# Reshaping a nanobody against an acyl-CoA-binding domain

The target was an ACB domain-containing protein from Ditrysia, possibly a single domain of it: MSDAEFQKVAEAVRNWKTRPSDNENLAMYSLYKQATIGDVNISAPGLTDVVASAKFKAWSDRKGISKDDAKKQYIDLAAQLSPKYA

The starting binder was a 116-residue nanobody: EVKLVESGGGLVQPGGSLRLSCAASGSISGFDEMGWYRQTPGKQRDLVADILEIPFLFYGDSVKGRFTISRDNTKNTVYLQMNSLKPEDTAVYYCYGVLNDGKEYWGQGTQVTVSS

Folding the sequences together gives this model.
Amino acid sequence: MSDAEFQKVAEAVRNWKTRPSDNENLAMYSLYKQATIGDVNISAPGLTDVVASAKFKAWSDRKGISKDDAKKQYIDLAAQLSPKYA
Amino acid sequence: EVKLVESGGGLVQPGGSLRLSCAASGSISGFDEMGWYRQTPGKQRDLVADILEIPFLFYGDSVKGRFTISRDNTKNTVYLQMNSLKPEDTAVYYCYGVLNDGKEYWGQGTQVTVSS
Repeated sequence: MSDAEFQKVAEAVRNWKTRPSDNENLAMYSLYKQATIGDVNISAPGLTDVVASAKFKAWSDRKGISKDDAKKQYIDLAAQLSPKYA
Repeated sequence: EVKLVESGGGLVQPGGSLRLSCAASGSISGFDEMGWYRQTPGKQRDLVADILEIPFLFYGDSVKGRFTISRDNTKNTVYLQMNSLKPEDTAVYYCYGVLNDGKEYWGQGTQVTVSS
């Protein structure tokens, strides 16, 4: 699956009319980070920071997924969510 | 040394608007993520908004629909447009940024006061 397809889908997501739910947004965010950076490369945030902890956990849970597989999963998830938010 | 400097805070009436800015000084290649937290005395810091270099935005529940985060093309400046301000939005607003290597930087904070 080419990087061009991933970038096309990412651009389409940027143009969605409404914002996904927090959990859907975390799922998309974490796949995007895994696809572009790879495994989590930041320190765990303070536990009192609920949103930062959720973002960190979501990205950390993707650890070990290859960049290519993360791109594919991102594309699949975007297709699933597109009827609700596009 | 890299420093984040907030501006745009102040006193505003309920229903009003403010635009916060935060710019990095120093030699840096750009932040992977930037965002804003806020804190009132005696409470934990709350995420206000966060923006990734590519299109992902996160907002705290209490500000959704009223606040908009954005950043410039240099990736060193982040903005927070705050509309329909409420007294509950009164807080010190802290800018932060995270580099690709995971290193975090924080501003000193700017006061926003929403009062009649």

The site lay across the target's helices, including Arg14, Met28, Tyr29, Tyr32, Lys33 and Lys55, and reached loop residues such as Arg19, Asn41 and Ile42. All structures were predicted, and every verdict on binding came from computed assessment of their interfaces, not from measurement.

Each mutant was made from, and compared with, the best design so far, the incumbent. Replaced residues always belong to the nanobody, numbered sequentially rather than by an antibody scheme.

## F31L and E53N

The starting nanobody had no reliable pose, so Phe31 in CDR1 and Glu53 in CDR2 had no assignable partners. With both replaced, the modelled interface improved, and this mutant became the incumbent. Asn53 hydrogen-bonded to and lay against target Arg14, while Leu31 found no consistent contact. That suggests Asn53 helped, although the two were never separated.

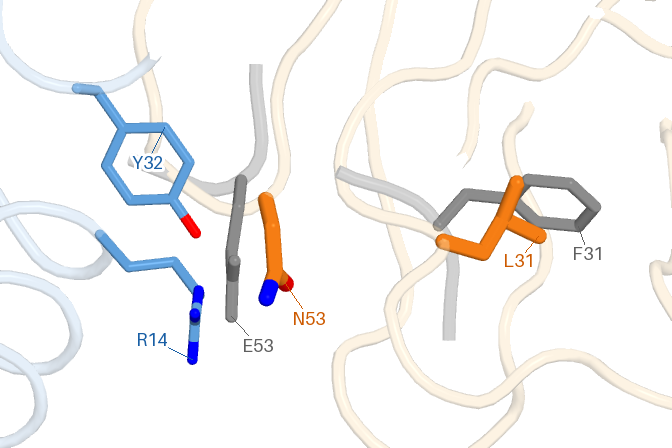
E53N and F31L with target Arg14 and Tyr32, showing old side chains in gray, new ones in orange and target residues in blue. In every panel, a dashed line is a polar contact in that particular model; the discussion ignores those that don't recur across predictions.

## D32L, P55F and Y59L

Asp32 in CDR1 hydrogen-bonded to target Tyr32; in CDR2, Pro55 rested on target Val13 and Tyr59 grazed target Val51. The modelled interface deteriorated, leaving no dependable pose. Leucine could not keep the aspartate's hydrogen bond, one possible cause among several.

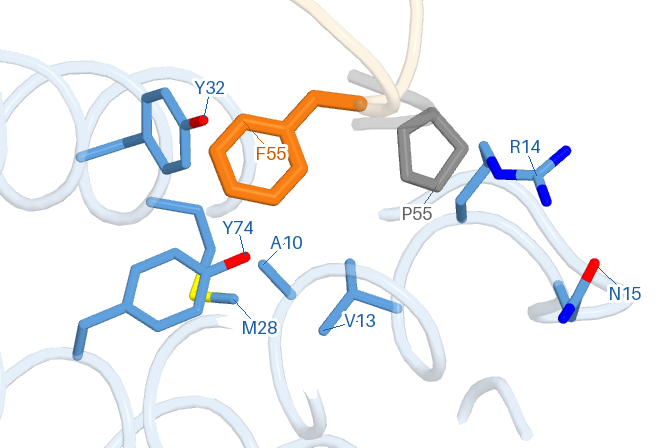
P55F with target Val13, Arg14 and Met28.

## F56M, V98L and N100R

Phe56 in CDR2 sat against target Val13, Asn25 and Met28. In CDR3, Val98 only brushed target Lys33, and Asn100 target Thr36 and Ile37. Together the replacements improved the modelled interface and were kept.

Met56 lay on target Met28 and Tyr29, Leu98 reached target Ile42, and Arg100 leaned on target Ile37 with a backbone hydrogen bond to Asn41. Binder Asp32 also gained a salt bridge to target Lys33, and binder Glu33 a hydrogen bond to target Tyr29. The longer CDR3 side chains plausibly turned glancing contacts into real packing.

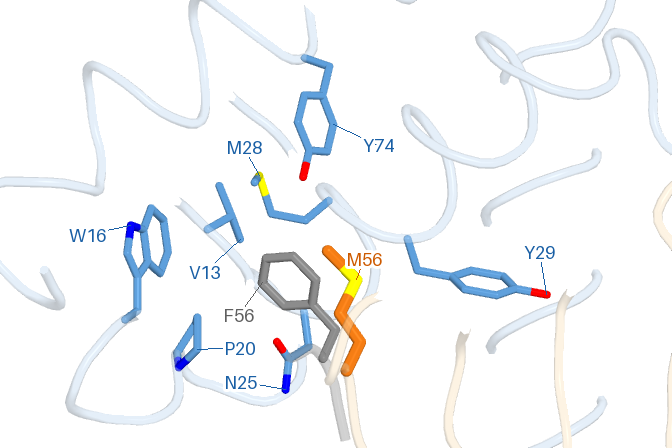
F56M with target Val13, Asn25, Met28 and Tyr29.

## P55K, L98E and R100F

Pro55 now lay against target Arg14, while Leu98 and Arg100 covered target Ile42 and Ile37. This mutant's modelled interface deteriorated sharply, and no trustworthy pose emerged. Lysine beside an arginine, or a carboxylate against isoleucine, could each have been costly.

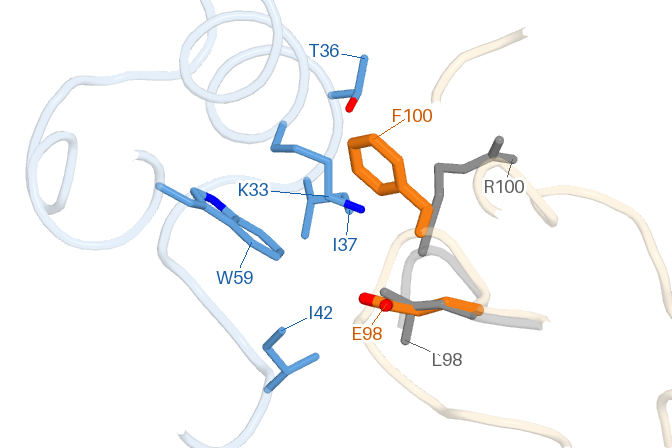
R100F and L98E with target Lys33, Ile37 and Ile42.

## I54P

Ile54 in CDR2 packed against target Ala10 and Tyr32. Proline alone improved the modelled interface, giving a new incumbent. It merely skimmed target Val13 and Arg14, but neighbouring binder Pro55 moved from Arg14 onto target Val13, Arg19 and Pro20. Proline's restricted backbone may have set the loop in a better-fitting shape.

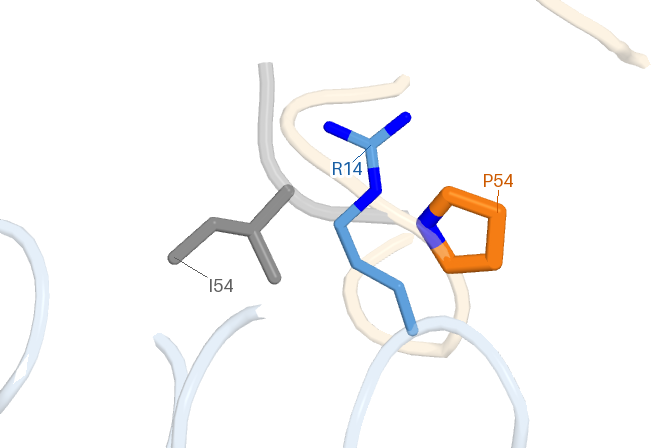
I54P with target Arg14.

## L98N

Leu98 made a hydrophobic contact with target Ile42. With asparagine there, the modelled interface was essentially unchanged, and leucine stayed. Asn98 hydrogen-bonded to target Lys33, while binder Asp32 lost its salt bridge to that lysine and binder Glu33 lost contact with target Tyr29. Gains and losses apparently cancelled.

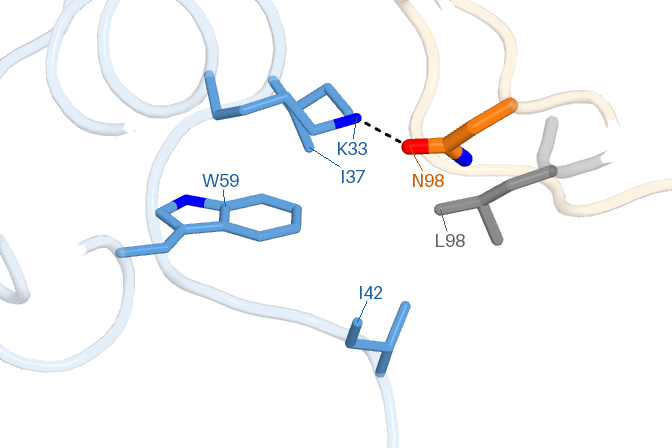
L98N with target Lys33 and Ile42.

## R100M and D101H

Arg100 lay along target Ile37, and its CDR3 neighbour Asp101 hardly reached target Asn41. The pair made the modelled interface deteriorate. Yet Met100 kept the packing and backbone hydrogen bond, adding target Thr36, and His101 remained peripheral. Binder Pro55 lost target Arg19, but the local contacts offered no clear explanation.

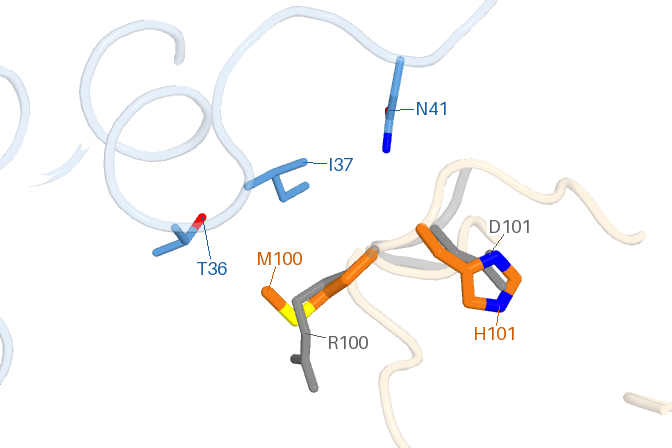
R100M and D101H with target Thr36, Ile37 and Asn41.

## Y59W, D101V and G102S

All three positions were marginal: Tyr59 grazed target Arg19 and Val51, Asp101 target Asn41, and Gly102 in CDR3 target Asn41 and Ile42. A large deterioration of the modelled interface followed, with no credible pose. Such light contacts hardly explain it; altered loop shape is one possibility.

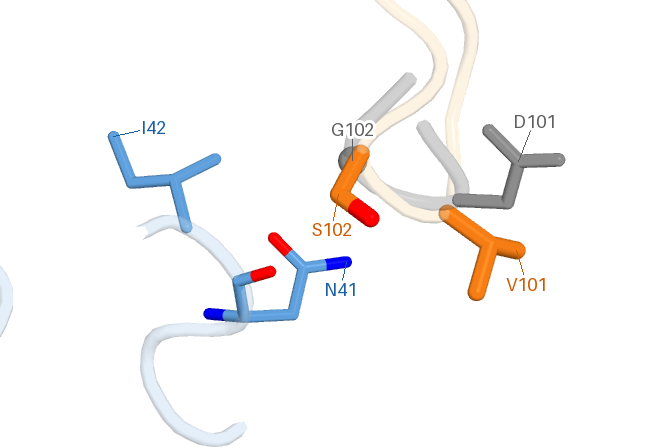
D101V and G102S with target Asn41 and Ile42.

## L52A, N53R and R100K

Leu52 in CDR2 packed against target Tyr29 and Tyr32, Asn53 bonded to target Arg14, and Arg100 lay on target Ile37. The modelled interface deteriorated. Ala52 had no stable partner, whereas Lys100 preserved the arginine's contacts. Arg53 gained a salt bridge to target Glu11 and a hydrogen bond to target Tyr32, but brought positive charge close to Arg14, which may have offset them.

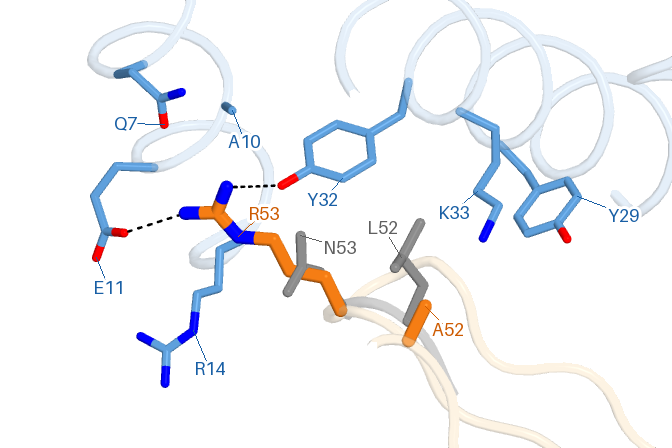
N53R and L52A with target Glu11, Arg14, Tyr29 and Tyr32.

## F58V

Phe58 in CDR2 nestled among target Asn25, Leu26, Tyr29, Val51 and Lys55. This single replacement was enough for the modelled interface to deteriorate severely and lose any reliable pose. Valine is hydrophobic too, but was probably too short to span the surface the ring had covered.

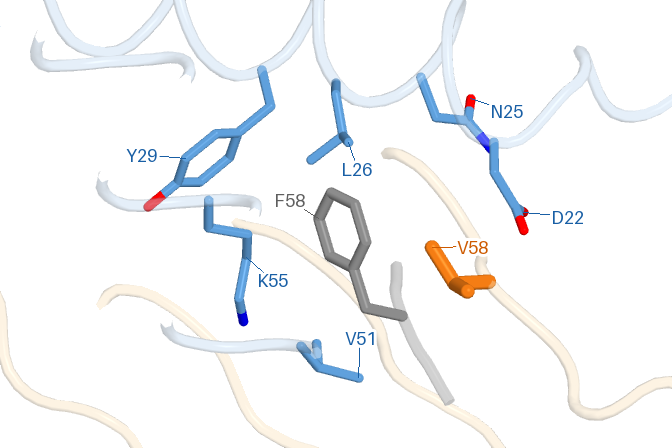
F58V with target Asn25, Leu26, Tyr29, Val51 and Lys55.

## F58H and R100S

Here Phe58 in the same pocket was changed along with Arg100 on target Ile37. Again the modelled interface deteriorated greatly, without a convincing pose. A smaller, polar ring may have suited target Leu26 and Val51 poorly, although shortening residue 100 could also have contributed.

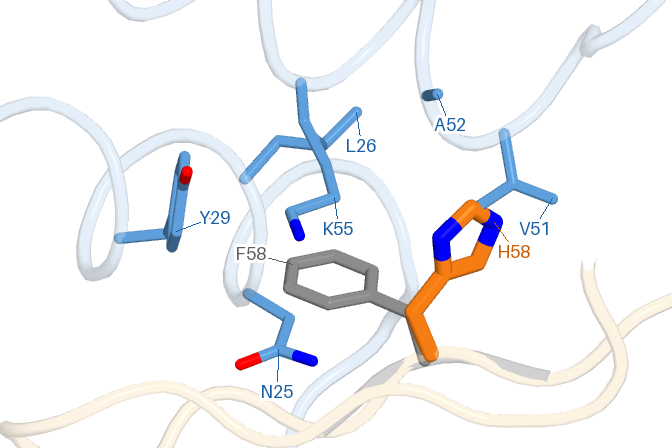
F58H with target Leu26, Tyr29, Val51 and Lys55.

## E33F and P55W

Glu33 in CDR1 hydrogen-bonded to target Tyr29 and formed salt bridges with target Lys33 and Lys55. Pro55 touched target Val13, Arg19 and Pro20, with a backbone hydrogen bond to Asn25. The modelled interface deteriorated markedly, and the nanobody shifted.

Phe33 lay on target Tyr29 and Tyr32, Trp55 spread onto target Trp16 and Thr18, and binder Asp32 swapped target Lys33 for Arg14. The added aromatic packing apparently could not repay the lost charge pairing with the lysines.

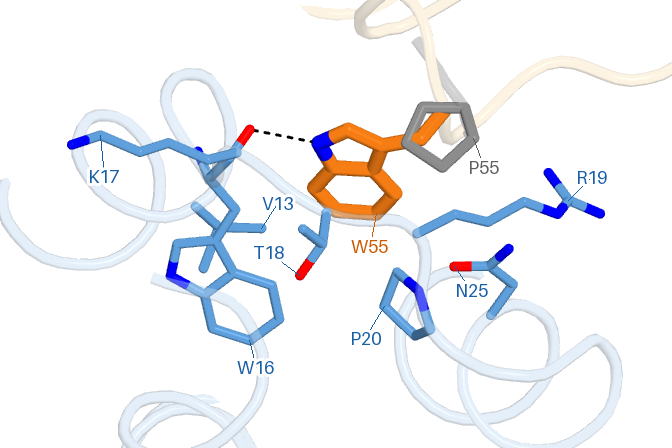
P55W with target Val13, Trp16, Thr18, Arg19 and Pro20.

## F58Y, R100D and G102Q

Phe58 faced target Leu26 and Val51, Arg100 covered target Ile37, and Gly102 skirted target Asn41 and Ile42. The result was a steep deterioration of the modelled interface, with no settled pose. Tyrosine's hydroxyl may not have fitted the pocket, but the CDR3 replacements, including a charge reversal, confounded that reading.

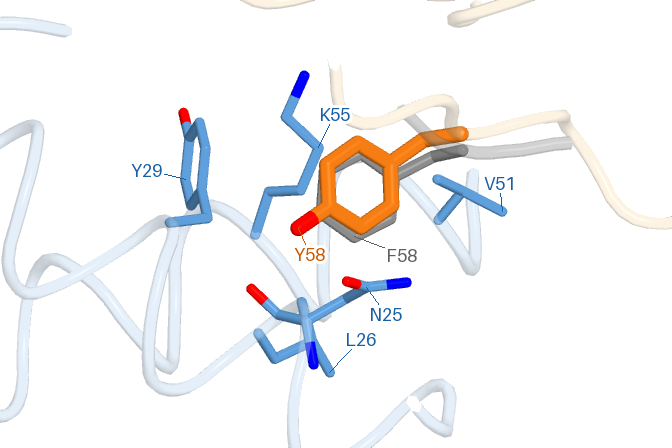
F58Y with target Asn25, Leu26, Tyr29, Val51 and Lys55.

## L52K, M56L and R100K

Leu52 and Met56 both contacted target Tyr29 and Tyr32, Met56 also touched target Met28, and Arg100 rested on target Ile37. The modelled interface deteriorated badly, and the pose became uncertain. Since Lys100 had earlier kept its contacts, suspicion fell on branched Leu56, or on Lys52 bringing charge toward the target's lysines.

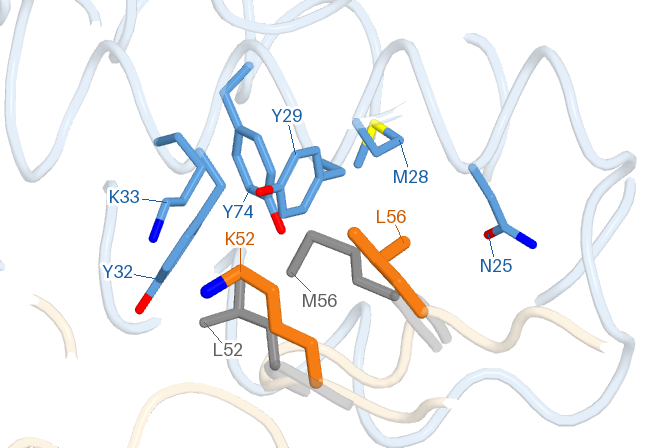
M56L and L52K with target Met28, Tyr29, Tyr32 and Lys33.

## G30S, L52S and P55N

Gly30 in CDR1 had no regular partner, Leu52 lay on the two target tyrosines, and Pro55 sat against target Val13, Arg19 and Pro20. The modelled interface improved substantially, and this mutant became the incumbent.

Ser30 stayed clear, Ser52 retained target Tyr29, and Asn55 lay against target Arg14, hydrogen-bonding to its backbone. Binder Leu47, in the framework, gained a backbone hydrogen bond to target Asp49, while binder Met56 left both tyrosines. CDR2 seems to have reseated, though no replacement could claim sole credit.

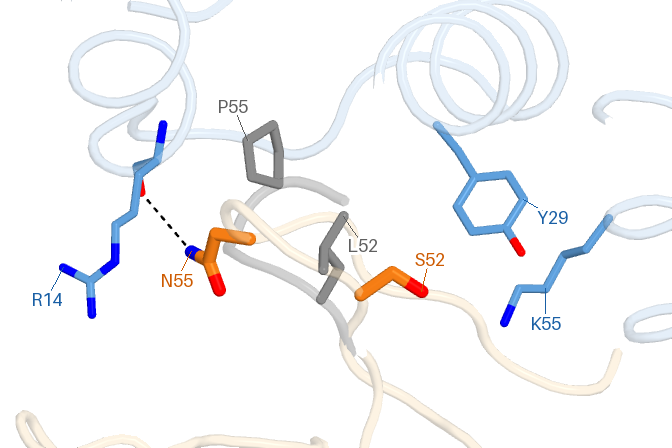
P55N and L52S with target Arg14, Tyr29 and Lys55.

## N55G

Asn55 held target Arg14 through packing and that hydrogen bond. With glycine, the modelled interface deteriorated, so asparagine remained. Gly55 made no lasting contact, and a new hydrogen bond from binder Ser52 to target Lys55 did not compensate. The asparagine's contacts probably mattered, though glycine may also have loosened the loop.

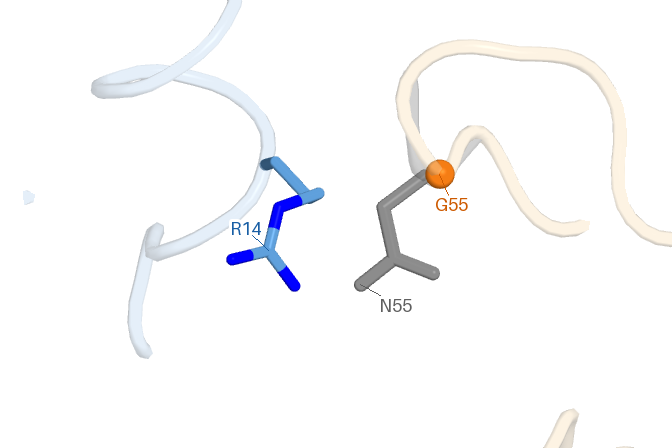
N55G with target Arg14.

## What this target wants from a binder

The best design carried G30S, F31L, L52S, E53N, I54P, P55N, F56M, V98L and N100R, with a confidently modelled interface far better than the start's: EVKLVESGGGLVQPGGSLRLSCAASGSISSLDEMGWYRQTPGKQRDLVADISNPNMLFYGDSVKGRFTISRDNTKNTVYLQMNSLKPEDTAVYYCYGLLRDGKEYWGQGTQVTVSS

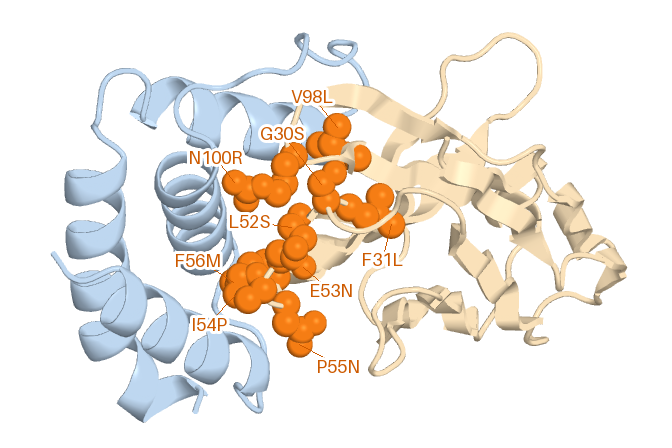
The final complex, with the target pale blue, the binder pale orange and side chains differing from the start as orange spheres.

The predictions favored an interface carried mainly by CDR2. Single replacements supported phenylalanine at binder position 58, against target Leu26, Tyr29 and Val51; proline at 54, finally packed against target Ala10, Val13, Arg14 and Tyr32; and asparagine at 55, bonded to the target's Arg14 backbone. Small Ser52, neutral Asn53 and flexible Met56 completed the loop, though they were tested only in combinations.

The models also favored acidic binder residues at 32, 33 and 50 facing target Lys33 and Lys55. In CDR3, position 98 accepted leucine or asparagine, and arginine at 100, along target Ile37, was never bettered.

The predictions argued against shrinking Phe58 or stripping the side chain from Asn55. Less certainly, they disfavored making position 58 polar, trading the CDR1 acids for hydrophobic residues, and adding positive charge or bulky rings to CDR2 near target Arg14.